# Designing a nanobody against nitrogen regulatory protein P-II

How can a binder cover a patch of hydrophobic side chains when charged groups lie right beside them? Burying nonpolar surface is generally favorable, but taking water away from a charge is costly unless a polar partner replaces it. This site on nitrogen regulatory protein P-II from Alphaproteobacteria poses that problem for a nanobody. All structures and binding outcomes here come from computed models of the complex, not from measurements.

Target sequence: MTDTGYRKIEILLDAPLVPRLVDIARQAGITGYTIFPTLGGAGQGGLWSEDLVAGADTKVLFWTVVSLDKAAALQDAVEPLLTAYGMVWVATAADVLRPGRF

Starting nanobody: QVQLVESGGGLVQAGGSLRLSCAASGRLDDVFAMGWFRQAQGKEREFVATILWSSGRTYYTNSVKGRFTISRDDATNTVYLQMNSLKPEDTAIYYCAALLPTPSSKSSGYNGFDYWGQGTQVTVSS

Predicted complex (target, then binder):
């Protein structure tokens, strides 16, 4: 995979923690992101579903595409919190059609 | 404010068990999760276990998985850490901590948790 200078970052987290993650992302210079709801799933912490438990059990996906320096800053801030917050981090290289917009 | 008081620490032989308790009081309506951290002499404080308040979902650091169990009692606002098959490497001060869902500049604490207890010593002899 060729390094394009951009990363697509996906973070799965419990919905109540979104304000904390958004604040961390803003401090890393990230101003554009999307929050996707999830229908449910399974992981090391067990099952979750919008139907299984009251709404506070819902997980969401934080999605963003950013430059390498912003991705590194976000990773540094998030990495020590991953297990304690129960978050999953995935980053992949991204080719973007309009690079000046990230 | 949230106040946390740990108890149940002590001296135990390797292979033994201890149960730590953390009594929580104060404004608990906003607590998202509670957890346990530990700090061995000369080392940084490390995450041990978390339990999410609404879902009951639990997370553990790898070195304690299968040996430690975090649980809670809503009636008494108490979180427990059952520690089985203890090893000398588990020797540390164990801290209870609480995580609120909304960030607060006044309560930003160690490792992203907002409120902390005073700690309880666990010593595992070989």
């Amino acid at each position: 995979m060729t390094d394009t200078g951009y990363r697509k970052i996906e973070i799965l987290l419990d919905a109540p923690l979104v304000p904390r993650l958004v604040d961390i992302a803003r401090q890393a210079g990230i101003t554009g992101y999307t929050i996707f709801p999830t229908l449910g799933g399974a992981g090391q912490g067990g099952l979750w579903s919008e139907d299984l438990v009251a709404g506070a059990d819902t997980k969401v996906l934080f999605w963003t595409v950013v430059s390498l320096d912003k991705a590194a800053a976000l990773q540094d801030a998030v990495e020590p919190l991953l297990t304690a917050y129960g978050m999953v981090w995935v980053a992949t290289a991204a080719d973007v059609l309009r690079p000046g917009r990230f | 404010q949230v106040q946390l008081v740990e108890s149940g620490g002590g001296l135990v032989q390797a292979g033994g068990s201890l149960r730590l308790s953390c009594a929580a009081s104060g404004r608990l309506d906003d607590v998202f999760a509670m957890g346990w951290f530990r700090q061995a002499q000369g080392k940084e404080r490390e995450f041990v276990a978390t339990i999410l308040w609404s879902s009951g979902r639990t997370y553990y650091t790898n070195s304690v998985k299968g040996r430690f169990t975090i649980s809670r009692d809503d009636a008494t606002n108490t979180v427990y850490l059952q520690m089985n098959s203890l090893k000398p490497e588990d020797t540390a001060i164990y801290y209870c901590a609480a995580l609120l869902p909304t960030p607060s500049s006044k309560s930003s604490g160690y490792n992203g948790f907002d409120y902390w207890g005073q700690g309880t010593q666990v010593t595992v002899s070989s």

Residues are numbered sequentially along each chain, without an antibody numbering scheme, and every edit is in the binder. The target offers nonpolar surface at Pro16, Leu17, Pro19, Ala84 and Tyr85, all in helices, alongside the charges of Asp14, Arg20, Asp57 and Lys59. The starting nanobody, which is the first working design, meets the site with its three binding loops (CDR1, CDR2 and CDR3) and framework residue Phe47.

1. What happens when D114E lengthens an acidic side chain in CDR3? Predicted binding is weaker. The binder's Asp114 forms a salt bridge with target Arg20, whereas the glutamate design cannot be placed reliably on the target. Since the charge is unchanged, the reach or flexibility of the side chain probably matters. The working design keeps aspartate.

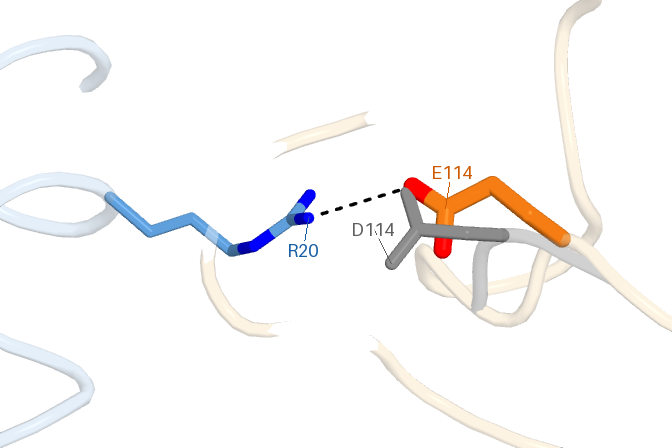
D114E beside target Arg20, with the old side chain in gray, the new one in orange and the target in blue. These views use one predicted model apiece and draw its polar contacts as dashes; the text counts only contacts that most of the models share.

2. How does an aromatic ring fare in CDR3, with L99F? It is predicted to weaken binding. The binder's Leu99 rests against target Leu17, Arg20 and Tyr85, and with phenylalanine the model finds no dependable arrangement of the complex. A rigid, larger ring may fit poorly among those neighbors, although no contacts are available to confirm this. Leucine stays.

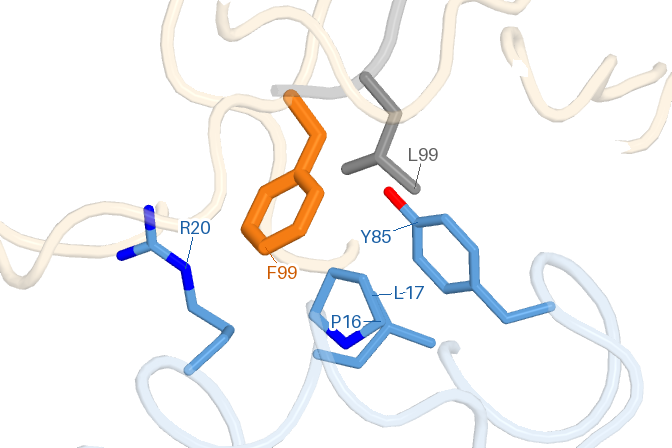
L99F with target Pro16, Leu17, Arg20 and Tyr85.

3. What comes of V31I+L52I+P101L, one edit in each loop? Predicted binding is stronger. Binder position 31 makes no lasting contact before or after, position 52 shifts from target Asp14 to Tyr85, and Leu101 lies against target Pro16 as the proline does. The binder's Arg57 trades its salt bridge with target Asp14 for a hydrogen bond to the backbone of Gly45. Binder Leu99 also loses target Leu17, and binder Gly112 its hydrogen bond to target Arg20. Better nonpolar packing may outweigh these losses, but no single edit can take the credit. All three enter the working design.

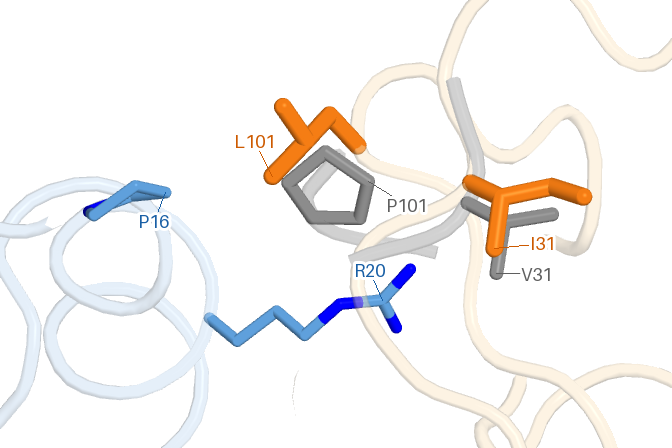
P101L and V31I with target Pro16 and Arg20.

4. What does F32V do by replacing a CDR1 ring with a small branched side chain? Predicted binding is much stronger. The binder's Phe32 touches target Asp14, Pro16, Leu17 and Tyr85, while valine reaches only Pro16 and Leu17. However, binder Ile52 now settles against target Asp14 and Leu17, and binder Ser55 against target Asp57, although the hydrogen bond to target Gly45 goes. Removing the ring plausibly makes room for CDR2, so a residue that touches less can serve the interface better. F32V is carried forward.

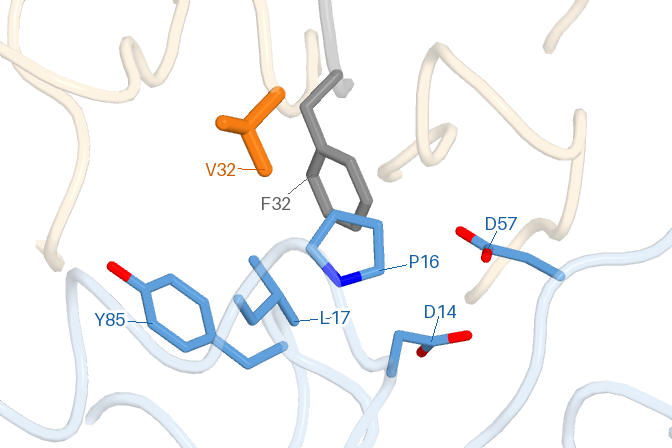
F32V with target Asp14, Pro16, Leu17, Asp57 and Tyr85.

5. How does the complex respond to S54E+G112L+F113K? This set is predicted to weaken binding greatly. In the working design, Ser54 in CDR2 hydrogen-bonds to target Asp57. In CDR3, the Gly112 backbone bonds to target Arg20 and Tyr85, and Phe113 grazes target Ala84 and Tyr85. The edited design has no trustworthy placement. Glutamate could repel target Asp57, and leucine could distort a backbone shape that glycine allows, but the effects cannot be separated. None of the edits is kept.

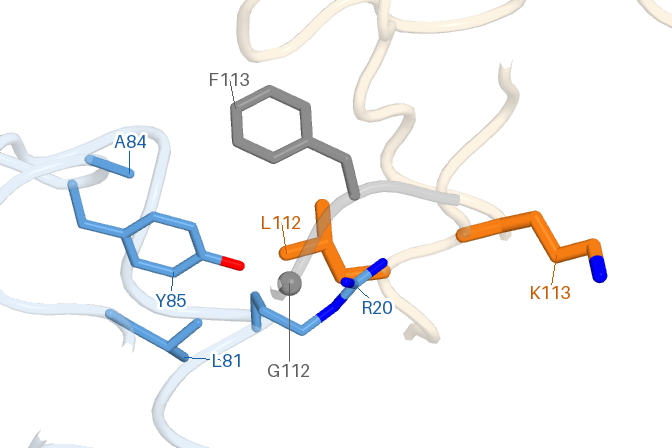
G112L and F113K laid onto the earlier design's pose, with target Arg20, Leu81, Ala84 and Tyr85.

6. What follows from T50S+S54F+L99G, spread across CDR2 and CDR3? Predicted binding is weaker. Binder Ser50 preserves threonine's hydrogen bond to the backbone of target Ala84 and also lies against that residue. Binder Phe54 gives up the bond to target Asp57 for contact with Pro16, and Gly99 only skims target Arg20 and Tyr85, losing leucine's packing against the tyrosine. Binder Ala33 and Phe113 gain contact with target Tyr85 and Ala84 respectively, apparently too little to offset the losses. The working design is unchanged.

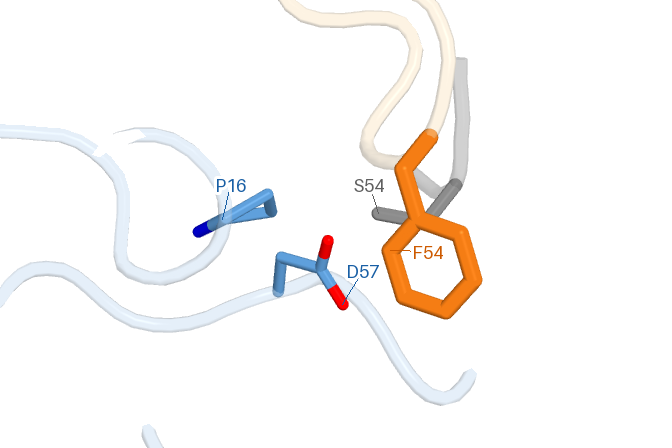
S54F with target Pro16 and Asp57.

7. What about shortening that CDR3 leucine alone, with L99A? The edit is predicted to weaken binding. Leucine lies against target Tyr85, whereas alanine meets Arg20 instead. Binder Pro103 also gains target Arg20, while binder Tyr59 loses target Gly45. With both phenylalanine and alanine faring worse, the position seems to suit a medium-sized aliphatic side chain, and Leu99 remains.

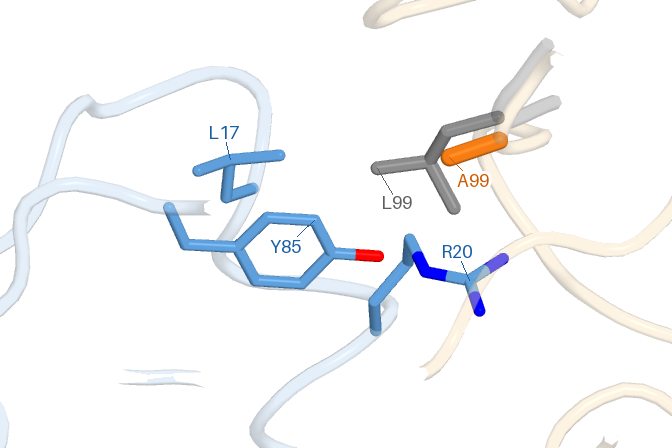
L99A with target Leu17, Arg20 and Tyr85.

8. Where does Y59W+L101I+G112E lead? Predicted binding is far weaker. In the working design, Tyr59 in CDR2 hydrogen-bonds to target Asp14 and Lys59, Leu101 touches target Pro19, and the Gly112 backbone engages target Arg20 and Tyr85. No convincing complex emerges after the edits. Tryptophan is bulkier than tyrosine and lacks its hydroxyl, and glutamate adds size and charge where there is no side chain, so either might disturb the fit. The set is discarded without a single cause being isolated.

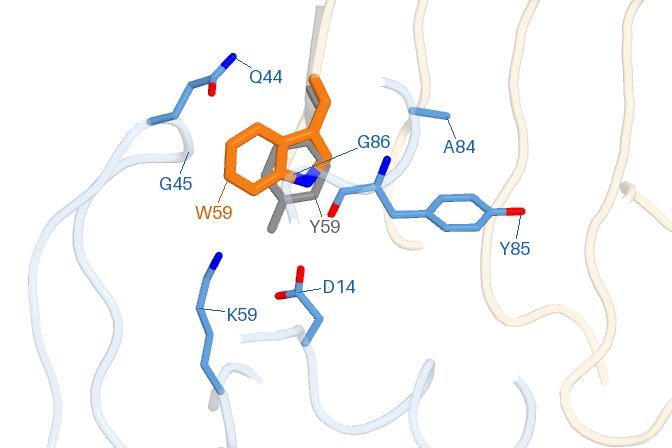
Y59W with target residues including Asp14, Gly45, Lys59 and Tyr85.

9. What is the effect of a longer side chain in CDR1, with A33M? It is predicted to strengthen binding. The binder's Ala33 has no consistent contact, but methionine reaches target Leu17 and Tyr85, and binder Thr50 gains packing against target Ala84. A flexible, nonpolar chain probably fills space that alanine leaves empty beside these hydrophobic residues. A33M joins the working design.

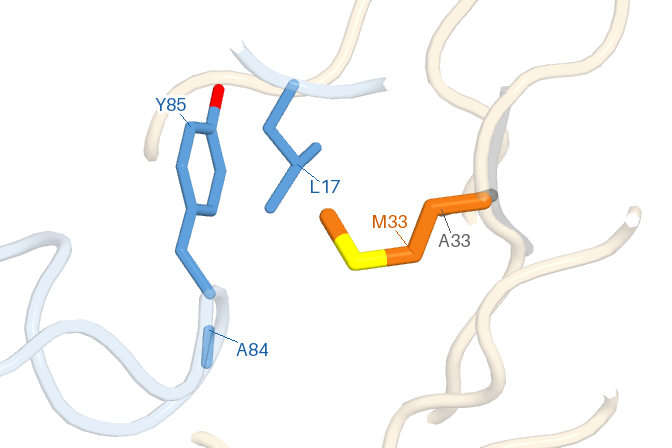
A33M with target Leu17, Ala84 and Tyr85.

10. How does V32F+I52K+L101P fare, restoring two starting residues and adding a charge? Predicted binding is much weaker. Binder Lys52 forms salt bridges with target Asp14 and Asp57 in place of isoleucine's packing on Asp14 and Leu17. Binder Phe32 spreads over target Asp14, Pro16 and Leu17, and position 101 leaves target Pro19 for a faint touch on Pro16. Meanwhile binder Arg57 loses the salt bridge to target Asp14 that it has in the working design, Met33 loses target Leu17, and Ser55 loses target Asp57. The new contacts seem to displace more useful ones, and none of the edits is kept.

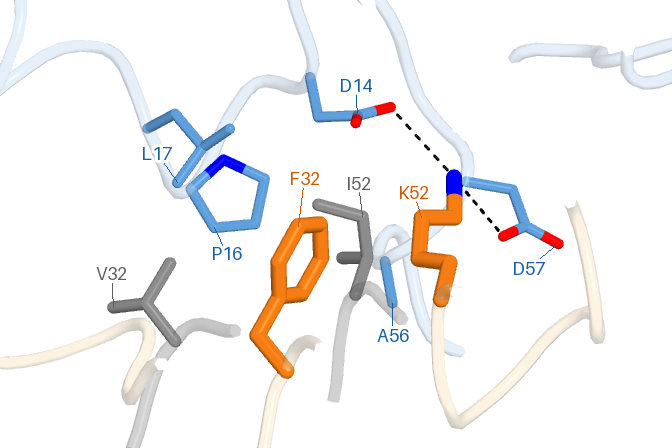
I52K and V32F with target Asp14, Pro16, Leu17 and Asp57.

11. Does L101M in CDR3 alter the picture? Predicted binding is about the same. Leucine rests on target Pro19, while methionine only brushes it. That looser contact has no evident cost, suggesting that close packing here contributes little. The working design retains leucine.

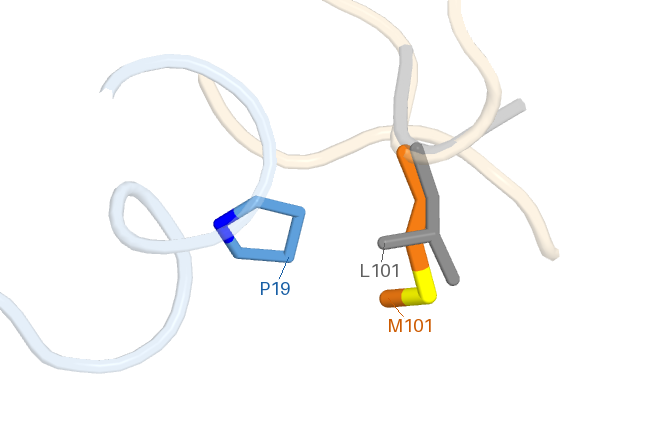
L101M with target Pro19.

12. What happens when Y59F removes a hydroxyl from CDR2? Predicted binding is weaker. The ring still lies against target Gly45, Tyr85 and Gly86, but the hydrogen bonds to target Asp14 and Lys59 disappear, as does the bond from binder Gly112 to target Tyr85. New contacts from binder Val32 to target Leu17, and from binder Arg57 to target Asp14 and the Leu47 backbone, do not compensate. The hydroxyl appears valuable as a partner for the target's charged groups, and tyrosine stays.

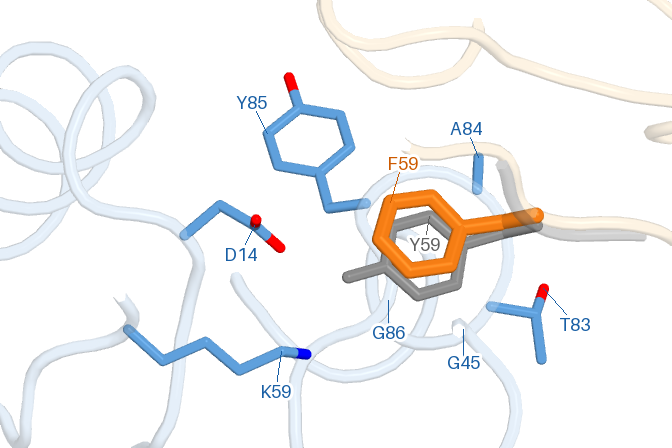
Y59F with target residues including Asp14, Gly45, Lys59, Tyr85 and Gly86.

13. And if Y59G removes that side chain altogether? This is predicted to weaken binding sharply. Glycine keeps none of tyrosine's hydrogen bonds or packing, and binder Arg57 loses contact with target Gly45. The larger setback than with phenylalanine suggests that the ring contributes in its own right, though glycine may also loosen the local backbone. The working design keeps Tyr59.

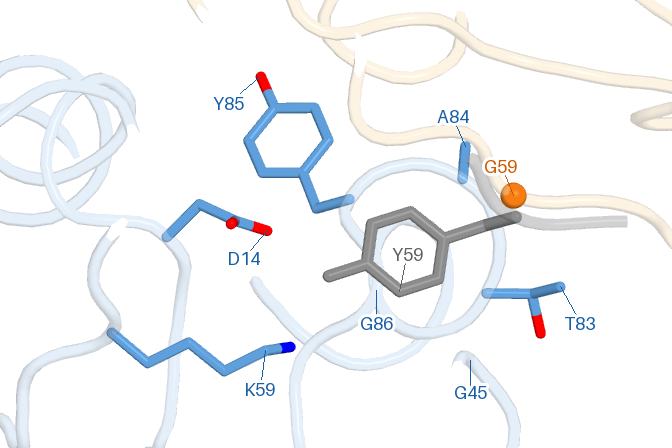
Y59G with target residues including Asp14, Gly45, Lys59, Tyr85 and Gly86.

14. What does L100Y bring to CDR3? Predicted binding is essentially unchanged. Both leucine and tyrosine hydrogen-bond to target Arg20 through the binder's backbone. Such a bond needs no particular side chain as long as the loop holds its shape, which probably explains the tolerance. Leucine is retained.

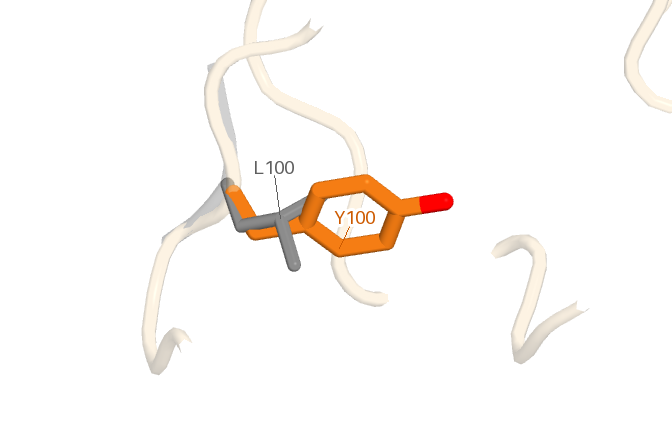
L100Y, with no target residue near enough to be drawn.

15. How does a ring with a polar tip fare in CDR1, with V32Y? Predicted binding is far weaker. Valine touches target Pro16, while tyrosine covers Asp14, Pro16 and Leu17 and hydrogen-bonds to Asp14. Binder Pro103 gains target Pro19, and the binder's Asn111 backbone bonds to target Tyr85. Yet binder Met33 loses target Tyr85, and binder Ile52 loses target Asp14 and Leu17. As with phenylalanine, a large ring seems to take surface that its neighbors use better. Valine remains.

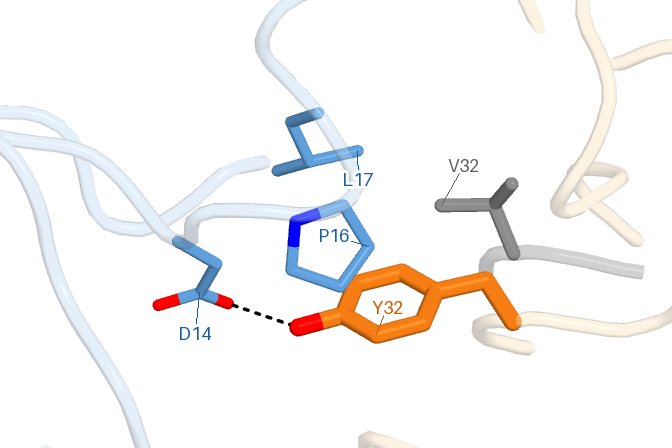
V32Y with target Asp14, Pro16 and Leu17.

16. What results when D114S swaps the CDR3 acid for a small neutral residue? The edit is predicted to weaken binding greatly. The binder's Asp114 pairs with target Arg20, and the serine design yields no reliable bound arrangement. Serine cannot form that salt bridge, so together with the glutamate result this suggests that both charge and length matter. Aspartate stays.

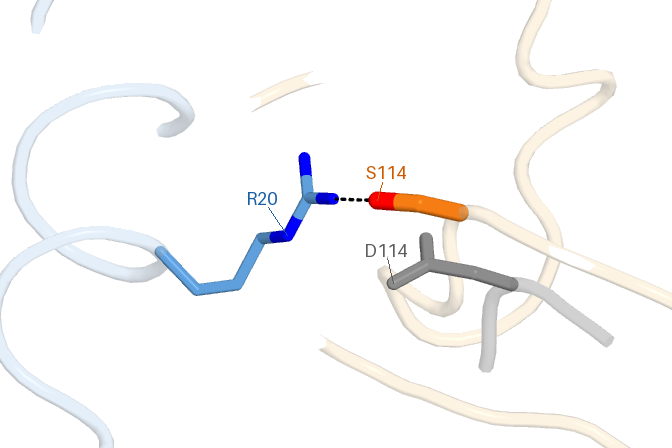
D114S with target Arg20.

The best design overall is the one formed in design 9, carrying V31I+F32V+A33M+L52I+P101L. Its predicted binding is much stronger than that of the starting nanobody, and its interface is modelled with confidence.

Final nanobody: QVQLVESGGGLVQAGGSLRLSCAASGRLDDIVMMGWFRQAQGKEREFVATIIWSSGRTYYTNSVKGRFTISRDDATNTVYLQMNSLKPEDTAIYYCAALLLTPSSKSSGYNGFDYWGQGTQVTVSS

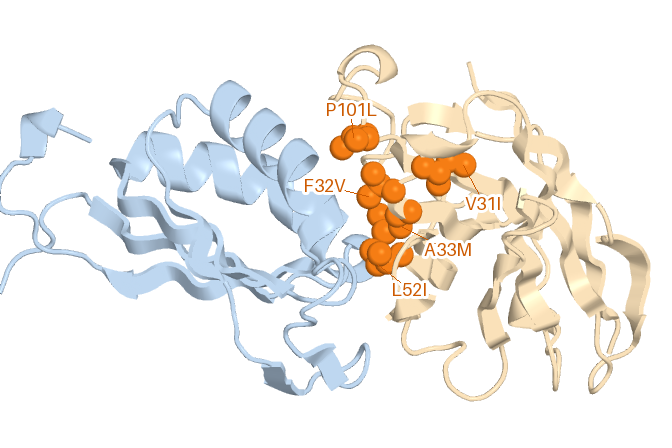
The whole final complex, with the target in pale blue, the binder in pale orange and the side chains that differ from the start as orange spheres.

What does this target want from a binder? Over its Pro16, Leu17 and Tyr85, the predictions favor nonpolar side chains sized to share the surface: a small valine at binder position 32, a longer methionine at 33 and leucine at 99. Binder Ile52 belongs to this cluster, though its own contribution is never isolated. Binder Phe47 and Thr50 add contacts around target Ala84.

For the target's charges, the predictions favor precisely placed polar partners. Binder Tyr59 supplies a packing ring and a hydroxyl for target Asp14 and Lys59, while binder Arg57 pairs with target Asp14. Target Arg20 is met by the short acid of binder Asp114 and the backbones of binder Leu100 and Gly112. Binder positions 100 and 101 tolerate the single replacements tried.

The predictions disfavor aromatic rings at binder position 32, enlarging or shrinking Leu99, stripping the hydroxyl or ring from Tyr59, and lengthening or neutralizing Asp114. Lysine at 52 and replacements for Gly112 also call for caution, although they appear only alongside other edits. An added hydrogen bond or salt bridge is not expected to help here if it costs the packing around it.